Design review: a three-helix minibinder against an Agenet domain-containing protein

The target chain ends in a tryptophan, and that last residue is the most distinctive feature of the site: a broad, greasy ring beside a strand surface that also carries charged and polar groups. The target is an Agenet domain-containing protein from Pentapetalae, and the sequence shown may be only one domain of it. The binder is a 65-residue minibinder whose second helix crosses the strands, while its third runs along a helical face rich in aromatic residues. Everything reported here, structures and outcomes alike, was computed: a structure prediction model's interface score set each verdict, and nothing was measured at the bench.

Target sequence: MGDSEEEWLKKGAEVEVSFEDEGFRGSWYTATVLRTVSKKNNKIFVEFHSLMADDRGSKPLREFVNVILVRPVPPRELSRTFKLSEEVDAFHNDGWWEGIVTAILQDSRYSVFFRSSREQIDFPDSDLRLHREWVHGIWVVVDRKSWLPMEFWGIFIGFSWRTISDDPCHRIFHCCVVYLDLHKDTLW
Starting design: MKLINMTPEETKAYVDEQKEKIKGPPLEDQARIFLYLFVSTGQEEFFKAFIETFKEYYEEYLKNR

Co-folded model of the target and the binder:
């Protein structure tokens, strides 16, 4: 990667690390850089903050990781107020896991649904943060405006509503499933 | 709780509970959540909830245009 970005990869820097294993998809784990990137193999040596090397939890895990799996720690937001349908990261199982807010609860708590595990779990705002992506050296809040053009959905919903009222809705349901599957990358 | 492999009856119960929990929020966000749940789980009851909610949202949109 670019030499101008190496400051956040120097010894002592805090970073977040992802894992290629399917069970970790959508998660990031905070670590400290112990040795900066080696140009020979593009790996960096890190010590994890929460992941432990032993079953007793007495020694932090240290690993060589490919630098492509590493990003800086995202900026902290000043407010911990989240909205319905907003994409957040929730601190869960020693890592930050991507999810969506499905309910705003009492006492600054939120329900979060995780696509990876298809679970819904409640969290205090202190365990949540705004979901951000690290793209070409820039933090981006991904605004997935998941709607296709509003006029399109108006027509599509109007047609489906009439069919549901007349009660063989499975054909319309199937067409909608095929349509959403074809456009899933643009919707979410 | 897991939102996959639920029966249609269990999914409907979740939808009814969810509507009570988020009573009063913008209809657009409610519809977005149900569509997201449908895409993530494939459960027909989430799609039905999306259709109902989006229809209400669209009717309000037309009134206020």
């Amino acid at each position: 990667m670019g030499d101008s970005e190496e400051e956040w990869l120097k010894k002592g820097a805090e970073v977040e690390v992802s894992f290629e294993d399917e069970g970790f998809r959508g998660s990031w784990y905070t670590a400290t850089v112990l040795r900066t990137v080696s140009k020979k193999n593009n790996k960096i040596f890190v010590e994890f903050h929460s992941l432990m090397a032993d079953d007793r939890g007495s020694k932090p895990l240290r690993e060589f990781v490919n630098v492509i799996l590493v990003r800086p720690v995202p900026p902290r937001e000043l407010s911990r107020t989240f909205k319905l349908s907003e994409e957040v990261d929730a601190f869960h199982n020693d890592g930050w896991w991507e999810g969506i807010v499905t309910a705003i609860l009492q006492d600054s708590r939120y329900s979060v649904f995780f696509r990876s595990s298809r679970e819904q779990i409640d969290f205090p705002d202190s365990d949540l943060r705004l979901h951000r992506e690290w793209v070409h050296g820039i933090w981006v809040v991904v605004d997935r405006k998941s709607w296709l053009p509003m006029e399109f959905w108006g027509i599509f919903i109007g047609f489906s509503w009439r069919t549901i009222s007349d009660d063989p809705c499975h054909r319309i349901f199937h067409c909608c499933v095929v349509y959403l599957d074809l456009h899933k990358d643009t919707l979410w | 709780m897991k939102l996959i492999n639920m029966t249609p009856e269990e999914t409907k119960a979740y939808v009814d509970e969810q509507k009570e929990k988020i009573k009063g929020p913008p209809l657009e966000d409610q519809a977005r959540i149900f569509l997201y749940l449908f895409v993530s789980t494939g459960q027909e009851e989430f799609f039905k909830a999306f259709i109902e909610t989006f229809k209400e949202y669209y009717e309000e949109y037309l009134k206020n245009r």

The tryptophan in question is the target's Trp188. In the starting design, the binder's Tyr36, Leu35 and Val39, all on helix 2, were in contact with it. On helix 3, the binder's Phe47, Phe50 and Phe54 met the target's helical face, including Trp153, Ile157 and Phe173. The binder's N-terminal loop ran beside the target's Arg118 to Gln120, joined to it by backbone hydrogen bonds. Each variant below was built on the running best at that point.

The first variant carried I33H, in the middle of helix 2. Ile33 had rested against the target's Leu84, Ser85 and Thr102. The variant was predicted to underperform the running best by a wide margin, so the starting design stayed in place. The model could not place His33 with confidence. A likely reason is that a polar ring is a poor substitute for a purely greasy side chain beside Leu84.

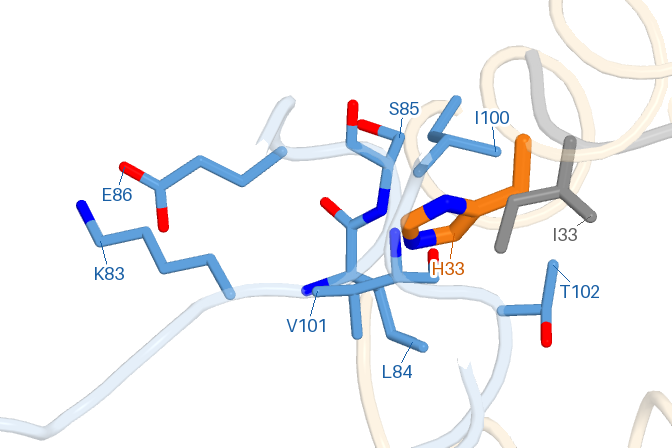
I33H laid onto the earlier design's pose, near the target's Leu84, Ser85 and Thr102, with the old side chain in gray, the new one in orange and the target's residues in blue. Each close-up shows one of several predicted models, with close polar atoms joined by dashes; only those that persist from model to model count as bonds in the text.

The second variant combined Y36A and V39K, one helical turn apart on helix 2. Tyr36 had touched the target's Ile100, Phe113, Arg115 and Trp188, and Val39 had also lain against Trp188. Checked in silico, the pair looked like a severe binder downgrade, and it was not kept. Neither new side chain was confidently positioned. Alanine gives up the whole aromatic ring and lysine brings charge to a greasy contact, so either could have hurt; the pair does not say which did.

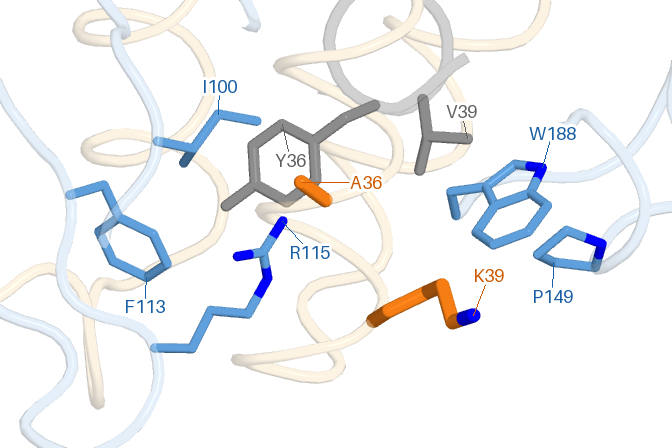
Y36A and V39K near the target's Ile100, Phe113, Arg115 and Trp188.

The next variant was L37Y, also on helix 2, where Leu37 had touched the target's Phe113. With this mutation, the target was expected to be bound better than by the running best, and L37Y was carried forward. Tyr37 kept the contact with Phe113, added one with Thr102 and formed a hydrogen bond to Gln120. That suggests the position can use a side chain that is both aromatic and polar, even though a few contacts made by Tyr14, Glu28 and Ala31 elsewhere in the binder were lost.

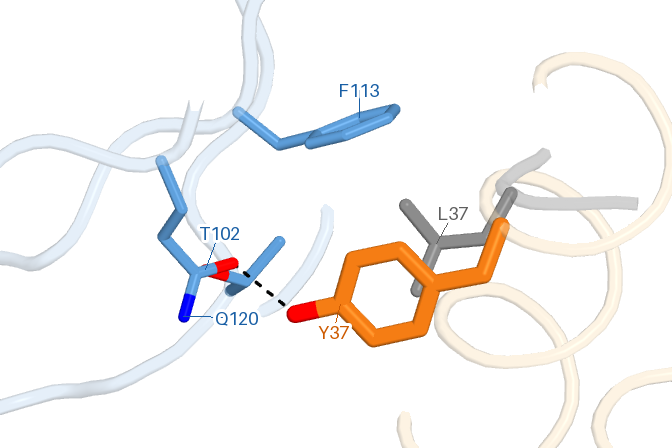
L37Y near the target's Thr102, Phe113 and Gln120.

K55E changed a helix 3 residue whose side chain had lain along the target's Trp161. The variant was predicted to be a looser binder than the running best, and it was dropped. Glu55 did form a salt bridge with the target's Arg171, but the pose shifted, and contacts from the binder's Phe38 and Phe47 to Phe173, and from Val39 to Trp188, disappeared. The new charge pair probably did not make up for those greasy contacts.

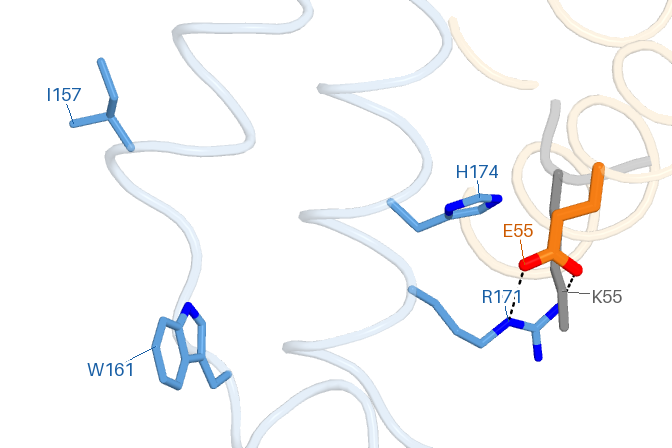
K55E near the target's Trp161 and Arg171.

V39L enlarged the helix 2 valine that sat against the target's Trp188. The variant was predicted to underperform the running best, which therefore stayed unchanged. Leu39 still met Trp188, and Glu28 even gained a hydrogen bond to Trp147, but Phe47 lost its contact with Ile172 and Ile51 lost Ile157. The extra bulk may have cost more on helix 3 than it brought locally.

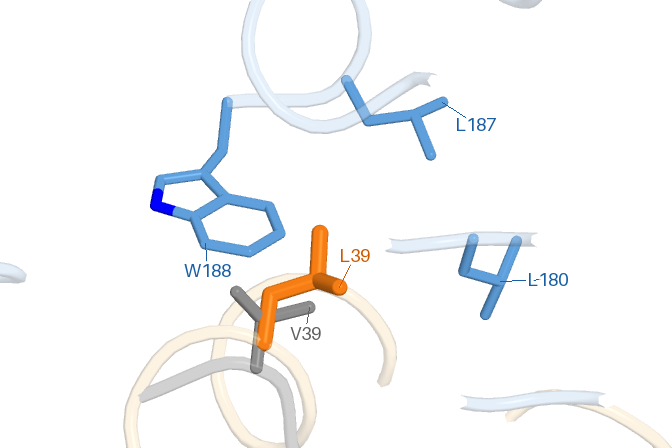
V39L near the target's Leu180, Leu187 and Trp188.

Y36D returned to the tyrosine on helix 2, which in the running best touched the target's Ile100 and Trp188. Checked in silico, it looked like a severe binder downgrade, and it was set aside. Asp36 had no reliable placement. A small, negatively charged side chain cannot replace an aromatic ring beside Ile100 and Trp188, which is the probable cause.

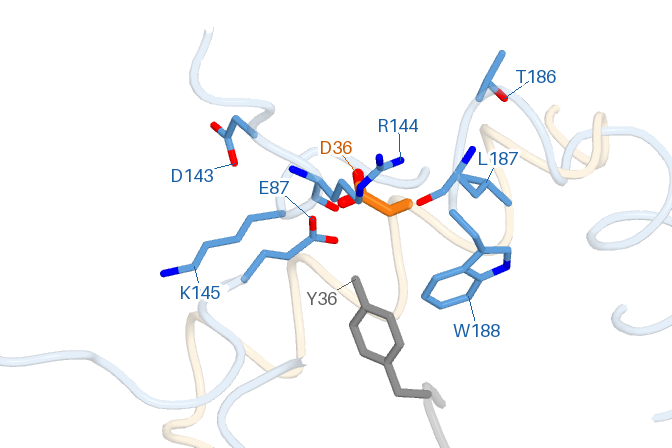
Y36D laid onto the earlier design's pose, near the target's Glu87, Arg144 and Trp188.

Another variant paired K21L on helix 1 with F47L on helix 3. Lys21 had touched the target's Ala103, and Phe47 had lain against Ile172, Phe173 and Cys176. With both mutations, the target was expected to be bound worse than by the running best, so neither was kept. Leu21 made only marginal contact with Ala103 and Leu105, while Leu47 held Phe173 and Cys176 but lost Ile172. Gln18's hydrogen bond to the backbone of Thr102 also went. The smaller, non-aromatic side chain at 47 may have contributed, but the two changes cannot be separated here.

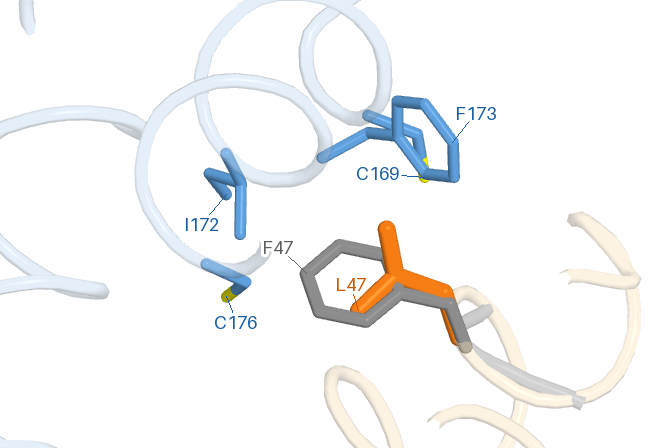
F47L near the target's Cys169, Ile172, Phe173 and Cys176.

F47K tested the same helix 3 position alone, replacing the phenylalanine that met Ile172, Phe173 and Cys176. The variant was predicted to be a far looser binder than the running best, which was retained. The pose moved, Lys47 found no lasting partner on the target, and the binder's Phe38 lost Phe173 as well. A charged side chain is probably a poor match for this greasy patch.

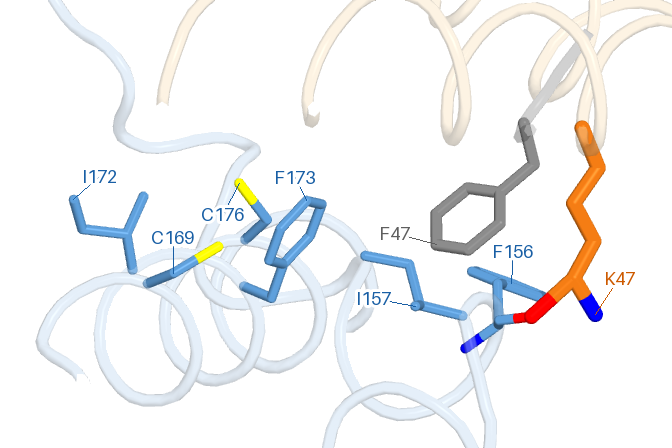
F47K near the target's Phe156, Ile172, Phe173 and Cys176.

Q18R and G42D were tried together. Gln18, on helix 1, had made a side-chain hydrogen bond to the backbone of the target's Thr102; Gly42, in the loop between helices 2 and 3, had no stable contact. The pair was predicted to underperform the running best by a wide margin and was not adopted. Neither new residue was placed with confidence. Losing Gln18's hydrogen bond may have mattered, but the contacts do not settle which mutation did the harm.

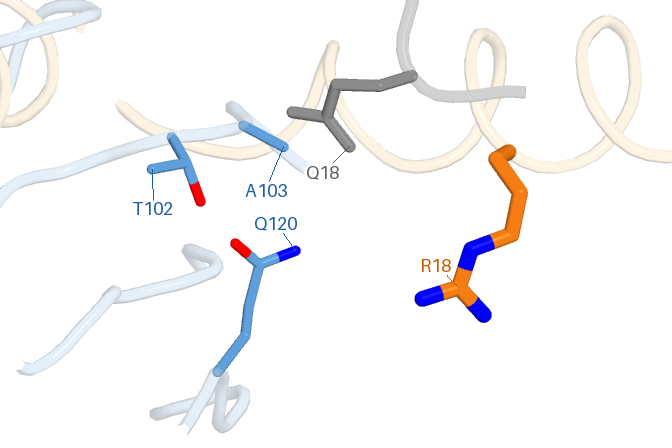
Q18R laid onto the earlier design's pose, near the target's Thr102, Ala103 and Gln120.

I22L and Y36M were also combined. Ile22, near the end of helix 1, had rested on the target's Leu84, and Tyr36 on Ile100 and Trp188. Checked in silico, the pair looked like a severe binder downgrade, and the running best did not change. The model had no dependable position for either side chain. Methionine is greasy but not aromatic, which may be why it could not stand in for Tyr36; the effect of I22L alone remains unknown.

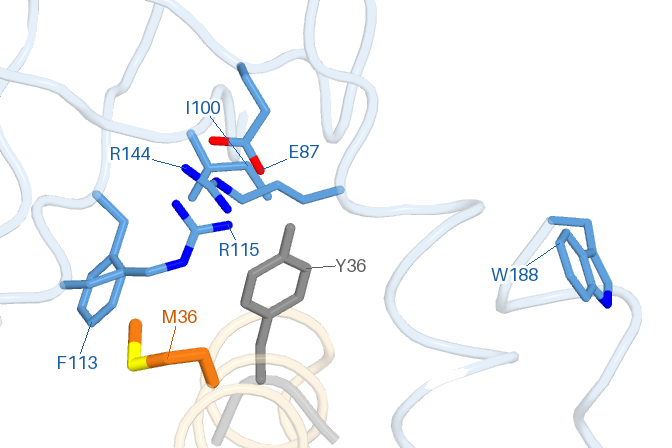
Y36M near the target's Ile100, Phe113, Arg115 and Trp188.

S40G and F47K made up another double variant. Ser40, late in helix 2, had touched the target's Phe113 and made a hydrogen bond from its backbone to Arg118; Phe47 was still against Ile172, Phe173 and Cys176. With both mutations, the target was expected to be bound far worse than by the running best, and the pair was rejected. Neither residue was confidently placed. F47K alone had already been predicted to do comparable harm, so the part played by S40G is unclear.

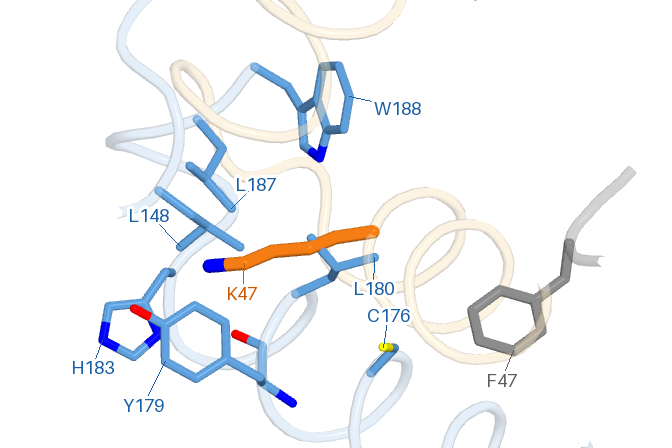
F47K laid onto the earlier design's pose, near the target's Cys176, Leu180 and Trp188.

Y14F removed a hydroxyl from helix 1, where Tyr14 had formed a hydrogen bond to the target's Gln120. The variant was predicted to be a tighter binder than the running best, and Y14F was carried forward. Phe14 only grazed Gln120, while the binder's Gln18 now formed a hydrogen bond to it and Ile22 reached Ala103. Tyr14's hydrogen bond was evidently dispensable in the model, perhaps because other polar side chains could serve Gln120.

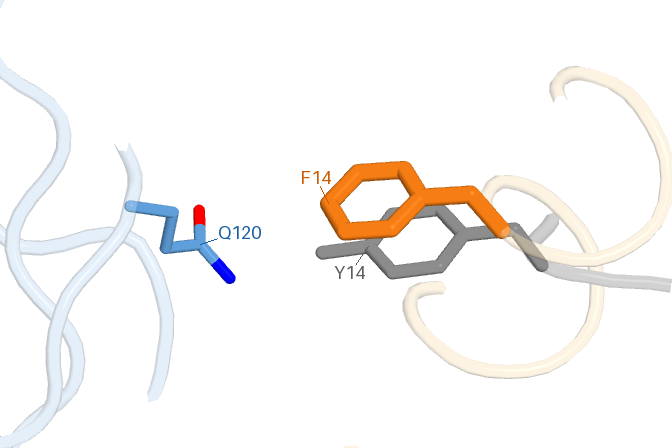
Y14F near the target's Gln120.

F38L and K55I were joined next. Phe38, on helix 2, had touched the target's Phe173 and Leu180, and Lys55, on helix 3, had touched Trp161. The pair was predicted to underperform the running best by a wide margin and was left out. Neither new side chain was confidently posed. Leucine gives up an aromatic ring and isoleucine a positive charge; this variant cannot tell which loss counted.

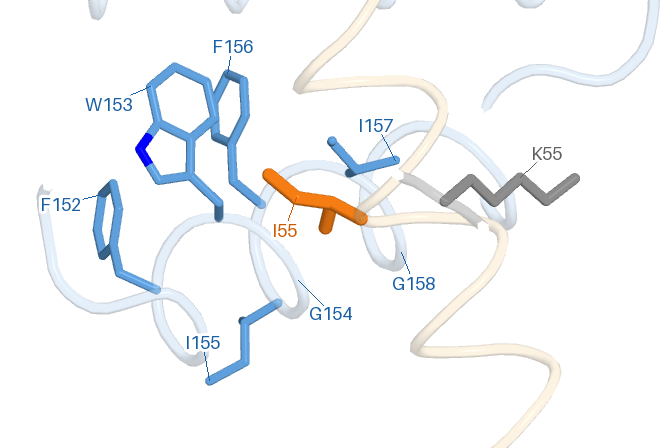
K55I laid onto the earlier design's pose, near the target's Trp153, Phe156 and Ile157.

I33V and Y61W came as a pair. Ile33 still rested on Leu84, Ser85 and Thr102, while Tyr61, near the end of helix 3, made only slight contact with the target's Glu151. Checked in silico, the pair looked like a binder upgrade, and both mutations were carried forward. Val33 kept all three of its predecessor's contacts, and Trp61 now lay against Met150. Elsewhere, Asp29 gained a salt bridge with Arg144, and Glu28 gained a hydrogen bond to Trp147. The larger aromatic ring at 61 is a plausible contributor, but neither mutation was tested alone.

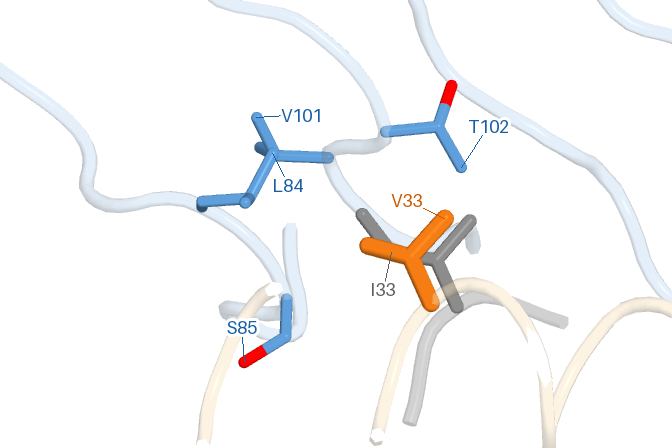
I33V near the target's Leu84, Ser85 and Thr102.

Y36V again replaced the helix 2 tyrosine, which now touched Ile100, Arg115 and Trp188 and formed a hydrogen bond to the target's Glu87. With this mutation, the target was expected to be bound far worse than by the running best, and Tyr36 was kept. Val36 could not be placed reliably. Valine is greasy but lacks both the ring and the hydroxyl, a likely explanation for the loss.

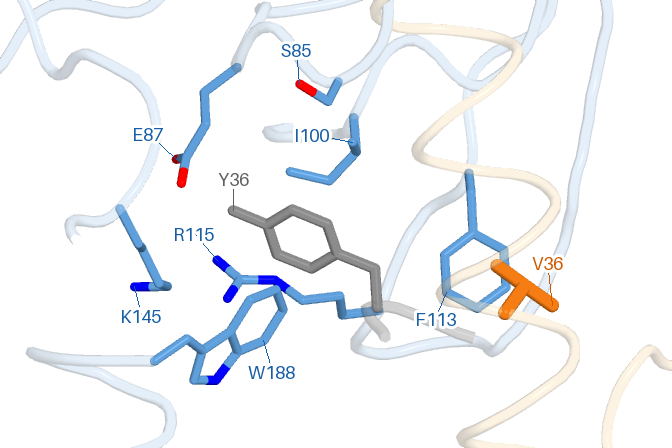
Y36V laid onto the earlier design's pose, near the target's Glu87, Ile100, Arg115 and Trp188.

K55I was then tried by itself on helix 3, where Lys55 now lay against the target's Ile157. The variant was predicted to be a far looser binder than the running best, and it was discarded. Ile55 had no confident position. Isoleucine should suit a greasy neighbor such as Ile157, so the contacts do not explain the size of the loss; the missing positive charge is one possibility.

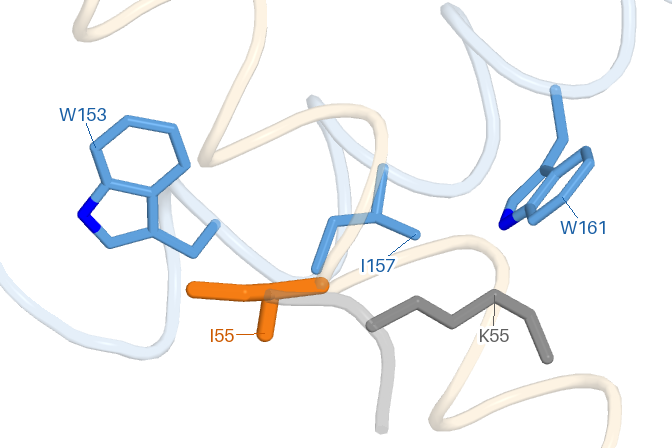
K55I laid onto the earlier design's pose, near the target's Trp153, Ile157 and Trp161.

T41Q lengthened a side chain at the end of helix 2, where Thr41 had touched the target's Arg118. The variant was predicted to underperform the running best by a wide margin, and Thr41 stayed. Gln41 was not confidently placed. Its greater length may be the problem, though the contacts do not show why the loss was so large.

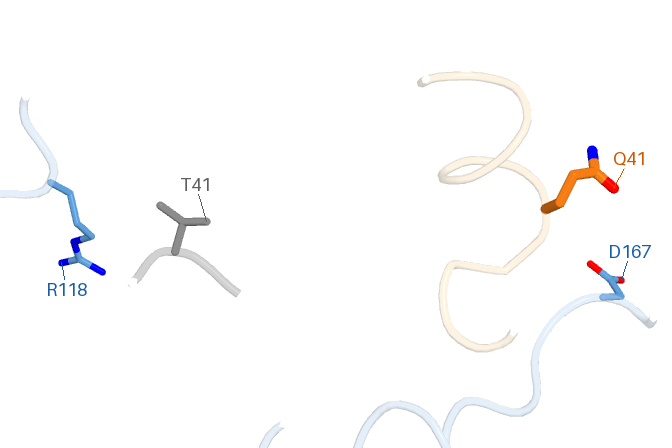
T41Q laid onto the earlier design's pose, near the target's Arg118 and Asp167.

The overall best was therefore the starting design with L37Y, Y14F, I33V and Y61W, predicted to be far better than the start.

Final design: MKLINMTPEETKAFVDEQKEKIKGPPLEDQARVFLYYFVSTGQEEFFKAFIETFKEYYEEWLKNR

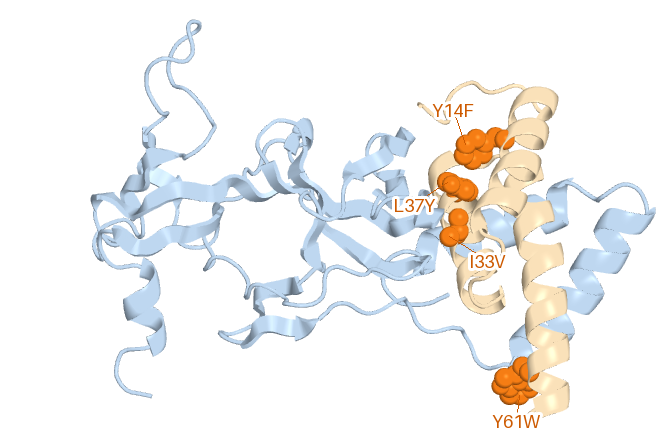
The whole final complex, with the target in pale blue, the binder in pale orange and the side chains that differ from the start as orange spheres.

For this target, the predictions favor a binder that keeps tyrosine at 36, against Ile100, Arg115 and Trp188. Aspartate and valine each failed there alone, and alanine and methionine failed in pairs. Position 37 also favors tyrosine, which combines contact with Phe113 and a hydrogen bond to Gln120. With that in place, phenylalanine served better than tyrosine at 14.

Position 47 calls for a large aromatic side chain against Phe173; lysine was strongly disfavored, and leucine looked weaker, though only in a pair. Position 33 wants a compact, greasy side chain beside Leu84: histidine was poor, while valine was acceptable alongside Y61W. Valine is the best choice so far at 39, near Trp188, and tryptophan at 61 is promising against Met150, though untested alone.

Lysine at 55 and threonine at 41 are best left alone, even though the contacts only partly explain why. The predictions advise against putting charge into the greasy contacts at 36 and 47, and against judging a mutation by one new contact: K55E gained a salt bridge and was still predicted to bind less well.